Substitutions in a nanobody against a Paenibacillus ankyrin repeat protein

Target, an ankyrin repeat domain-containing protein from Paenibacillus: MCWGWTALHQAVDLSIDGTLQTGGSPGEEPVDILEYLLDRGADVHITDSKGSSPIDVAMSYKSEKIVQFLQEYRPVQPD

Starting binder, a 120-residue nanobody: QVQLQESGGGLVQAGGSLRLSCAASGSIEPNLRAGWYRQAPGKQRELVAHSTFSDYTNYADSVKGRFTISRDNAKNTVYLQMNSLKPEDTAVYYCNAVVLINLLTMGEYWGQGTQVTVSS

Co-folded model of the target and the binder:
């Protein structure tokens, strides 16, 4: 894992890499772990030591599904 | 902290079946992803199957159609039903779980392993 990763960074990596390890295709990545963390207040904008957000990690894997999910997520209680 | 306890391994003839269980204790958070890896003598540990807490499952190609992973989230337990076993399935099987520690950290935990031996 990279320096300064939050649980959300780790979950993005876990979901995408776990899909790739089993020979899965783009669009098969699970989002349930991401949704769980986001519902508990995980921050999609927090950055690691390289300035990368969880969205940037998904973009580096070229996971359109995860990028779109993170960009479109709406918390139940928005501020 | 989180502890994983495997059970269900043993010796079985080719074509037979076994069911492995792995119970997690020591955390109130769900196992976000749990699964099974195996390691045969002289080989690298390889993924067999994993399941997210909402039952998104993945299987290694070598076991698809023969093995089924399932979960009982109320008991924090994951199962591996192994059917149509082959001598090539002989390995130590390790339970693996990923658990949320806090929003900054997830923890990954491993069981001690259970031997599965499939004889011809």
């Amino acid at each position: 894992m990279c320096w300064g990763w939050t649980a959300l960074h780790q979950a993005v990596d876990l979901s995408i890499d776990g899909t790739l390890q089993t020979g899965g295709s783009p669009g098969e990545e699970p989002v349930d772990i991401l949704e769980y963390l986001l519902d508990r207040g995980a921050d999609v904008h927090i950055t690691d030591s390289k300035g990368s957000s969880p969205i940037d990690v998904a973009m580096s894997y070229k996971s359109e599904k995860i990028v779109q999910f993170l960009q479109e997520y709406r918390p139940v209680q928005p501020d | 902290q989180v502890q994983l306890q495997e059970s269900g391994g043993g010796l079985v003839q080719a074509g037979g079946s076994l069911r492995l269980s792995c119970a997690a204790s020591g955390s109130i958070e769900p196992n976000l992803r749990a699964g099974w890896y195996r390691q045969a003598p002289g080989k690298q540990r390889e993924l067999v199957a994993h399941s997210t807490f909402s039952d998104y499952t993945n299987y290694a190609d070598s076991v698809k159609g023969r093995f089924t992973i399932s979960r009982d989230n109320a008991k924090n337990t994951v199962y591996l039903q192994m059917n149509s076993l082959k001598p090539e399935d002989t390995a130590v099987y390790y339970c693996n779980a990923v658990v949320l520690i806090n929003l900054l950290t997830m923890g990954e935990y491993w069981g001690q392993g259970t031997q599965v031996t499939v004889s011809s």

The site comprised a largely nonpolar helical surface of the target, including A7, L14, I33, Y36 and L37, with polar Q10, T22 and D32 and neighbouring loops. Residues are numbered sequentially along each chain, without an antibody numbering scheme. All structures and binding outcomes were computed, and none was measured.

The first candidate changed F to I at position 53 in CDR2 and T to S at position 105 in CDR3, and predicted binding went up. The smaller I53 still lay against target D32 and Y36 but left I33, while position 105 stayed marginal. Nearby contacts were also lost, so the contacts did not explain the gain. This became the template, the best design so far and the base for further substitutions.

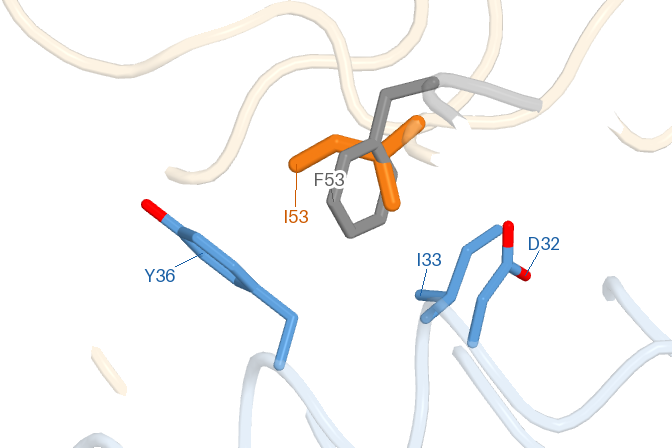
F to I at position 53 beside target D32, I33 and Y36, with the old side chain gray, the new one orange and target residues blue. The close-ups each come from a single predicted structure, whose polar contacts are dashed; the text goes by what most predictions agree on, which may be fewer bonds.

The modelled interaction was essentially unaffected by N to Y at position 58. Tyrosine kept this CDR2 residue's packing against target T22 without its hydrogen bond, suggesting that the bond contributed little. The template was kept.

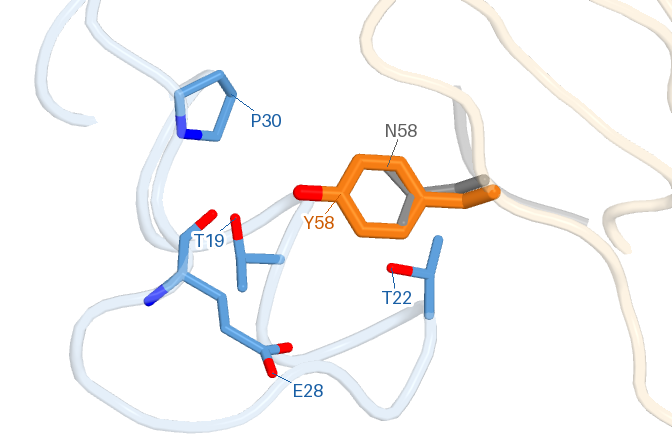
N to Y at position 58, with target T19, T22, E28 and P30.

Substituting R to L at position 33 and T to N at position 52 severely compromised predicted affinity. In the template, R33 of CDR1 lay against target L14, while binder T52 touched target P30 and I33 and hydrogen-bonded to D32. The candidate could not be placed reliably on the target, leaving the cause unresolved, and was dropped.

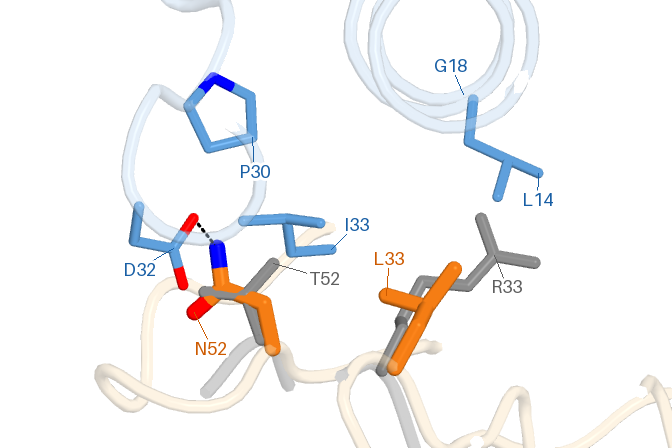
R to L at position 33 and T to N at position 52, with target L14, P30, D32 and I33.

With Y to M at position 56 and L to F at position 103, predicted binding went down. Methionine lost the tyrosine's hydrogen bond to the backbone of target E28. Binder F103 reached target L37 but lost the backbone hydrogen bond with A7, which passed to binder L104. Either loss may have outweighed the added packing, and neither substitution was kept.

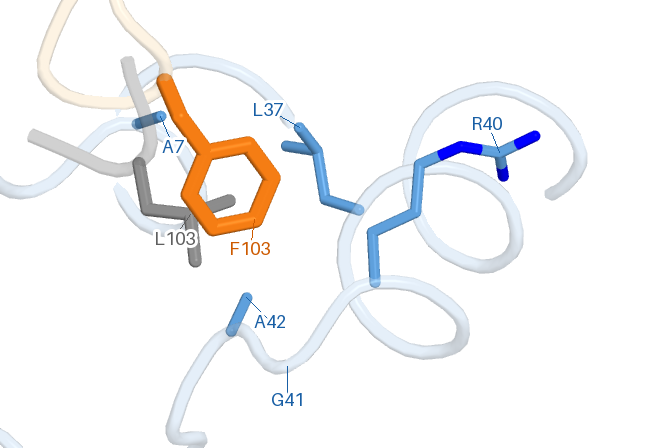
L to F at position 103, with target A7, L37, R40, G41 and A42.

The computed interaction changed little with S to K at position 54 and D to F at position 55. Binder K54 retained the backbone hydrogen bond to target D32 and added a salt bridge with E35, while position 55 remained peripheral. Hydrogen bonds to target T22, E28 and Y36 disappeared, perhaps cancelling any gain. The template stood.

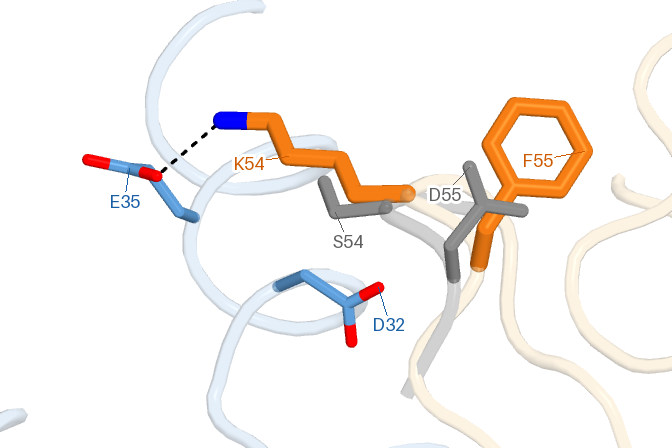
S to K at position 54 and D to F at position 55, with target D32 and E35.

Combining L to V at position 32 with I to F at position 53 compromised predicted affinity, and the pair was discarded. Binder L32 had rested on target I33 and Y36, and the candidate gave no dependable complex. Since F53 had been accommodated in the starting design, the shorter valine was a plausible cause, though it was not tested alone.

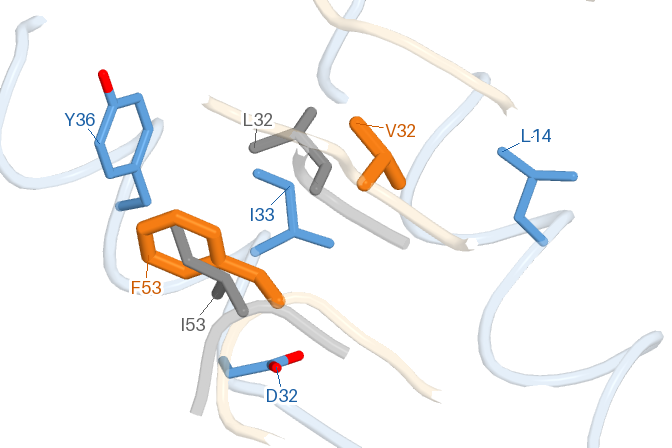
L to V at position 32 and I to F at position 53, with target L14, D32, I33 and Y36.

After P to R at position 30 and L to A at position 32, predicted binding fell steeply. Both original CDR1 residues had contacted target Y36, and no reliable binding mode remained. Loss of nonpolar cover over that ring, or of proline's restraint on the loop, could account for this. The template was retained.

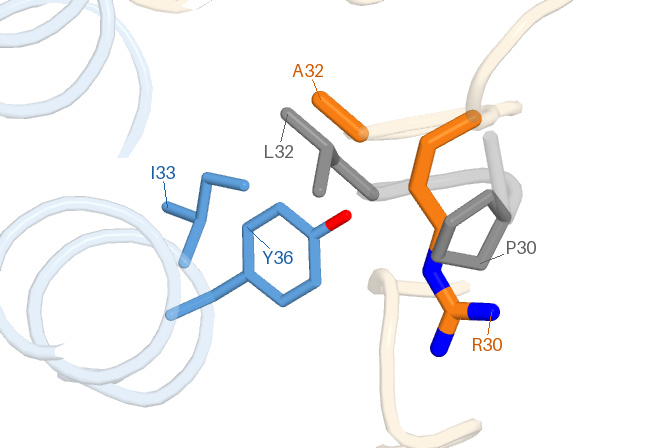
P to R at position 30 and L to A at position 32, with target I33 and Y36.

The modelled interaction benefited from L to F at position 104. Leucine had packed only against target T6, whereas phenylalanine also reached I46, and its backbone hydrogen-bonded to Q10. Further hydrogen bonds joined binder M106 to target Q10 and binder Y37 to target Q21. The larger ring appeared to fill available space beside the target's loops, and this candidate became the template.

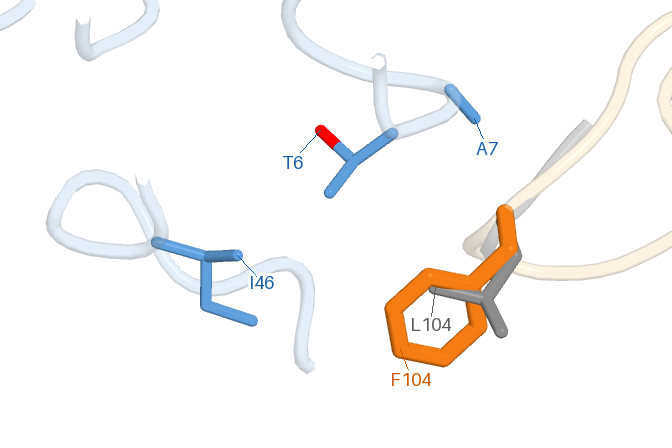
L to F at position 104, with target T6, A7 and I46.

Substituting N to L at position 58 and M to L at position 106 spared predicted affinity without improving on the template. Binder L58 still met target T22, and binder L106 reproduced methionine's contacts with target A7, Q10 and A11, consistent with either nonpolar chain fitting that helix.

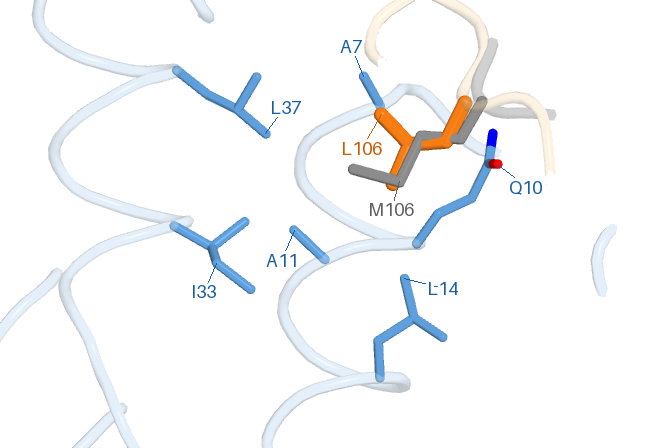
M to L at position 106, with target A7, Q10, A11 and L14.

With P to A at position 30 and R to Y at position 33, predicted binding dropped sharply. Binder A30 lay against target Y36, but the new tyrosine met target T19 and L20 in place of L14. CDR2 also lost packing against target P30 and I33, suggesting a wider disturbance of the fit. Both substitutions were dropped.

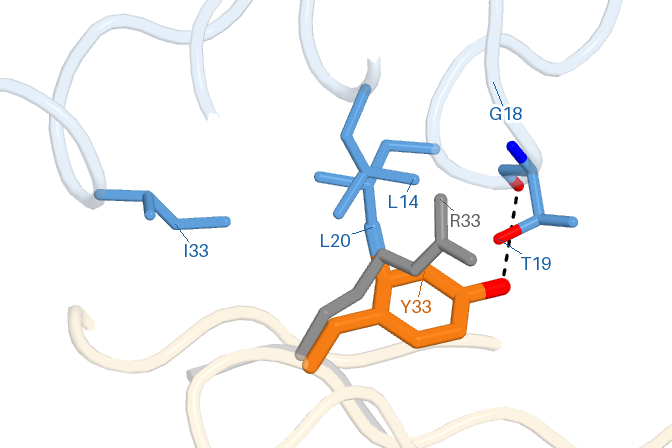
R to Y at position 33, with target L14, T19 and L20.

The computed interaction was about the same after T to F at position 52 and Y to T at position 56. Hydrogen bonds from these side chains to target D32 and E28 were lost. In possible compensation, binder F52 extended its packing to target S15, and the backbone of binder I53 bonded to target D32. The template was unchanged.

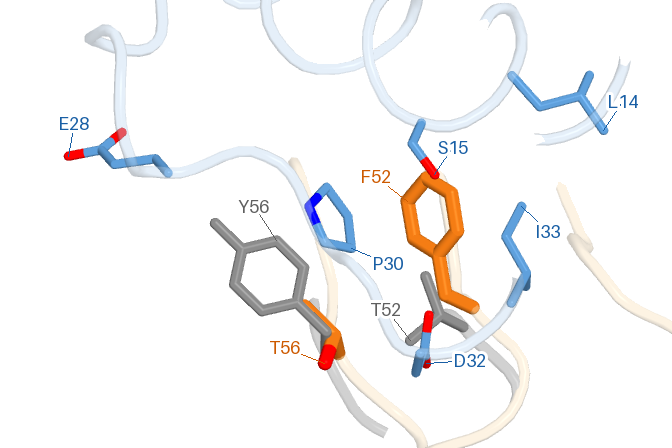
T to F at position 52 and Y to T at position 56, with target S15, E28, P30, D32 and I33.

The substitution of N to W at position 102 reduced predicted affinity and was not kept. Asparagine had only grazed target A7, and tryptophan found no stable contact. Neighbouring L103 lost its packing against target G41 and A42, and its backbone bond with A7 shifted to binder F104. The bulky ring probably acted indirectly, by reshaping CDR3.

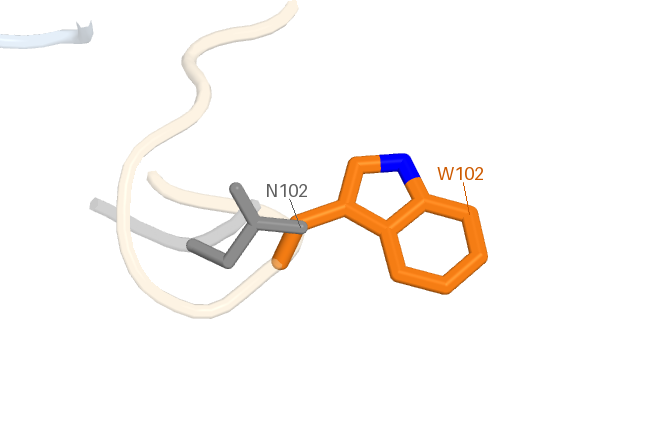
N to W at position 102, with no target residue near enough to be drawn.

For L to A at position 32 with L to I at position 103, predicted binding went far down. Alanine kept contact with target I33 but no longer reached Y36. Isoleucine, which branches closer to the backbone, met target R40 while losing G41, A42 and the bond with A7. Both loops were disturbed, so either substitution could have been responsible, and neither was retained.

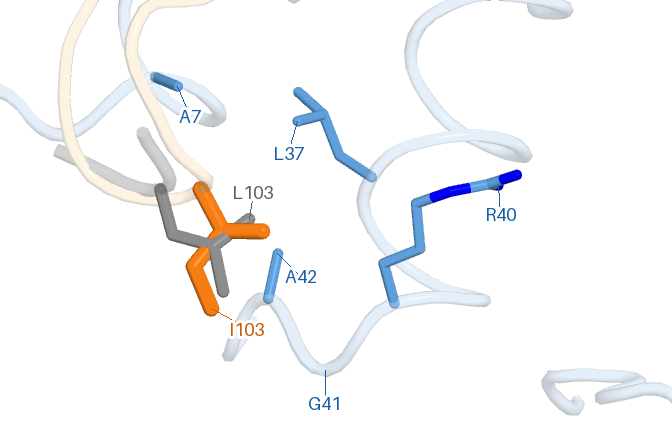
L to I at position 103, with target A7, R40, G41 and A42.

The modelled interaction was largely indifferent to S to L at position 105. Both residues merely brushed target A7 and Q10, so the added nonpolar surface presumably had little to cover. The template kept its serine.

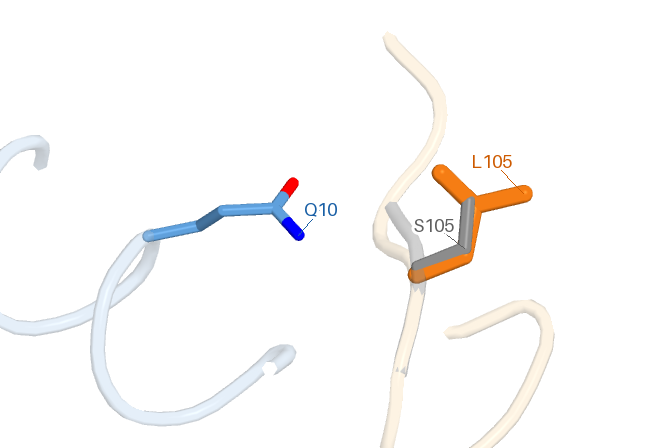
S to L at position 105, with target Q10.

Introducing L to R at position 32 and S to D at position 54 greatly weakened predicted affinity. No trustworthy complex emerged, and the pair was rejected. Judging from the template, arginine would have brought charge to the nonpolar patch at target I33 and Y36, and aspartate would have faced the like charge of target D32.

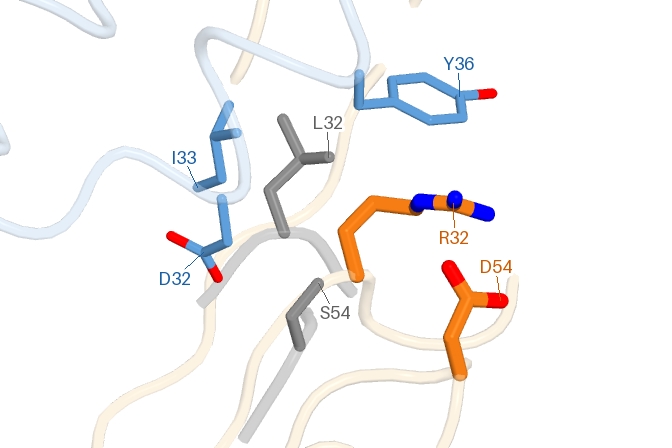
L to R at position 32 and S to D at position 54, with target D32, I33 and Y36.

With T to K at position 52 and F to Y at position 104, predicted binding declined steeply, and the binder's placement was too uncertain to interpret. Lysine may have been poorly suited to nonpolar target P30 and I33, or the added hydroxyl to the space by T6 and I46. The template stood.

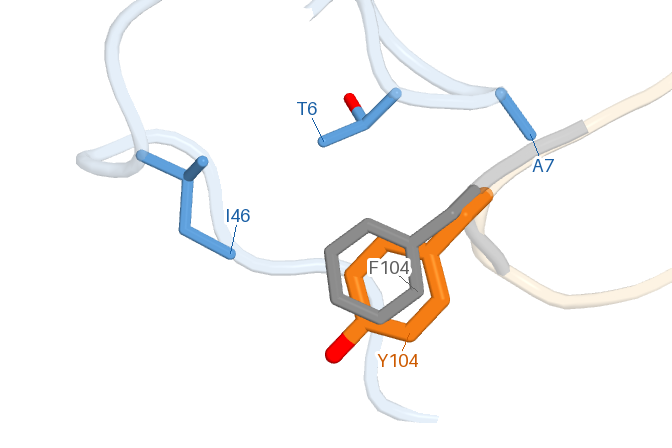
F to Y at position 104, with target T6, A7 and I46.

The computed interaction suffered from R to V at position 33 and F to D at position 104. Valine scarcely reached target L14, and aspartate gave up the ring's packing against target T6 and I46. Both replacements seemed too short for their sites, and neither was carried forward.

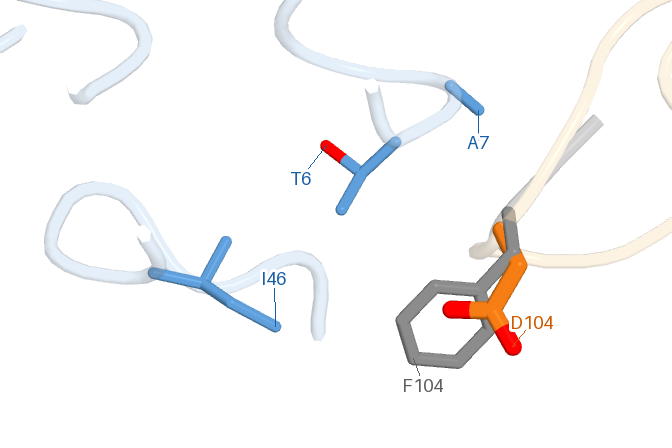
F to D at position 104, with target T6, A7 and I46.

Substituting S to G at position 54 and Y to S at position 59 boosted predicted affinity, giving a new template. Glycine lost serine's packing against target D32 but kept the backbone hydrogen bond, and position 59 remained at the fringe near target T22. No new contact explained the gain, although glycine's flexibility might have eased the CDR2 turn.

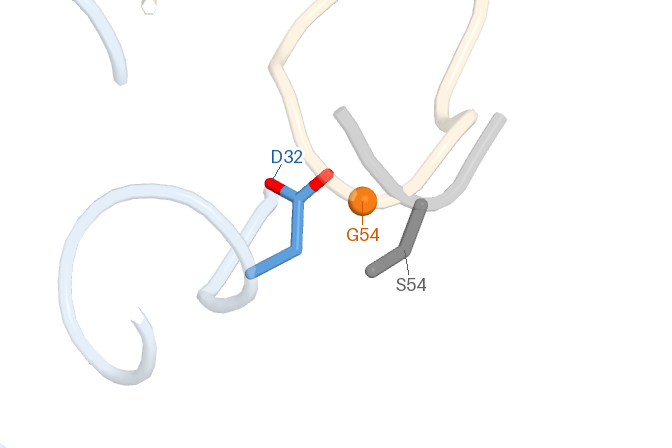
S to G at position 54, with target D32.

That candidate was the best design overall: QVQLQESGGGLVQAGGSLRLSCAASGSIEPNLRAGWYRQAPGKQRELVAHSTIGDYTNSADSVKGRFTISRDNAKNTVYLQMNSLKPEDTAVYYCNAVVLINLFSMGEYWGQGTQVTVSS

It carried I53, G54, S59, F104 and S105 and was predicted to bind far better than the starting design, with moderate confidence in the modelled interface.

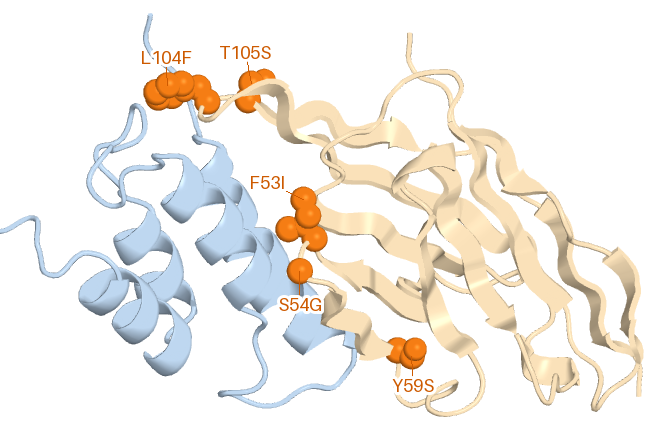
The final complex, with the target pale blue, the binder pale orange and side chains differing from the start as orange spheres.

Overall, the predictions favored nonpolar cover of the site, secured by backbone hydrogen bonds. The clearest preference, isolated by a single substitution, was for phenylalanine at binder position 104 against target T6 and I46. CDR3 also fared best with L103 beside target G41 and A42 and its backbone bonded to A7, and it accepted methionine or leucine at 106. In CDR1, the predictions favored L32 against target I33 and Y36, and binder R33 against target L14, although these were only ever replaced alongside other substitutions. In CDR2, they favored isoleucine at 53 against target Y36 and glycine at 54 with its backbone bonded to target D32, again on paired evidence. Binder positions 58 and 105 tolerated varied side chains.

The predictions argued against tryptophan at binder position 102. Less directly, they argued against shortening or charging position 32, replacing R33 or L103, placing asparagine or lysine at 52, putting an acidic residue at 54, or making 104 more polar.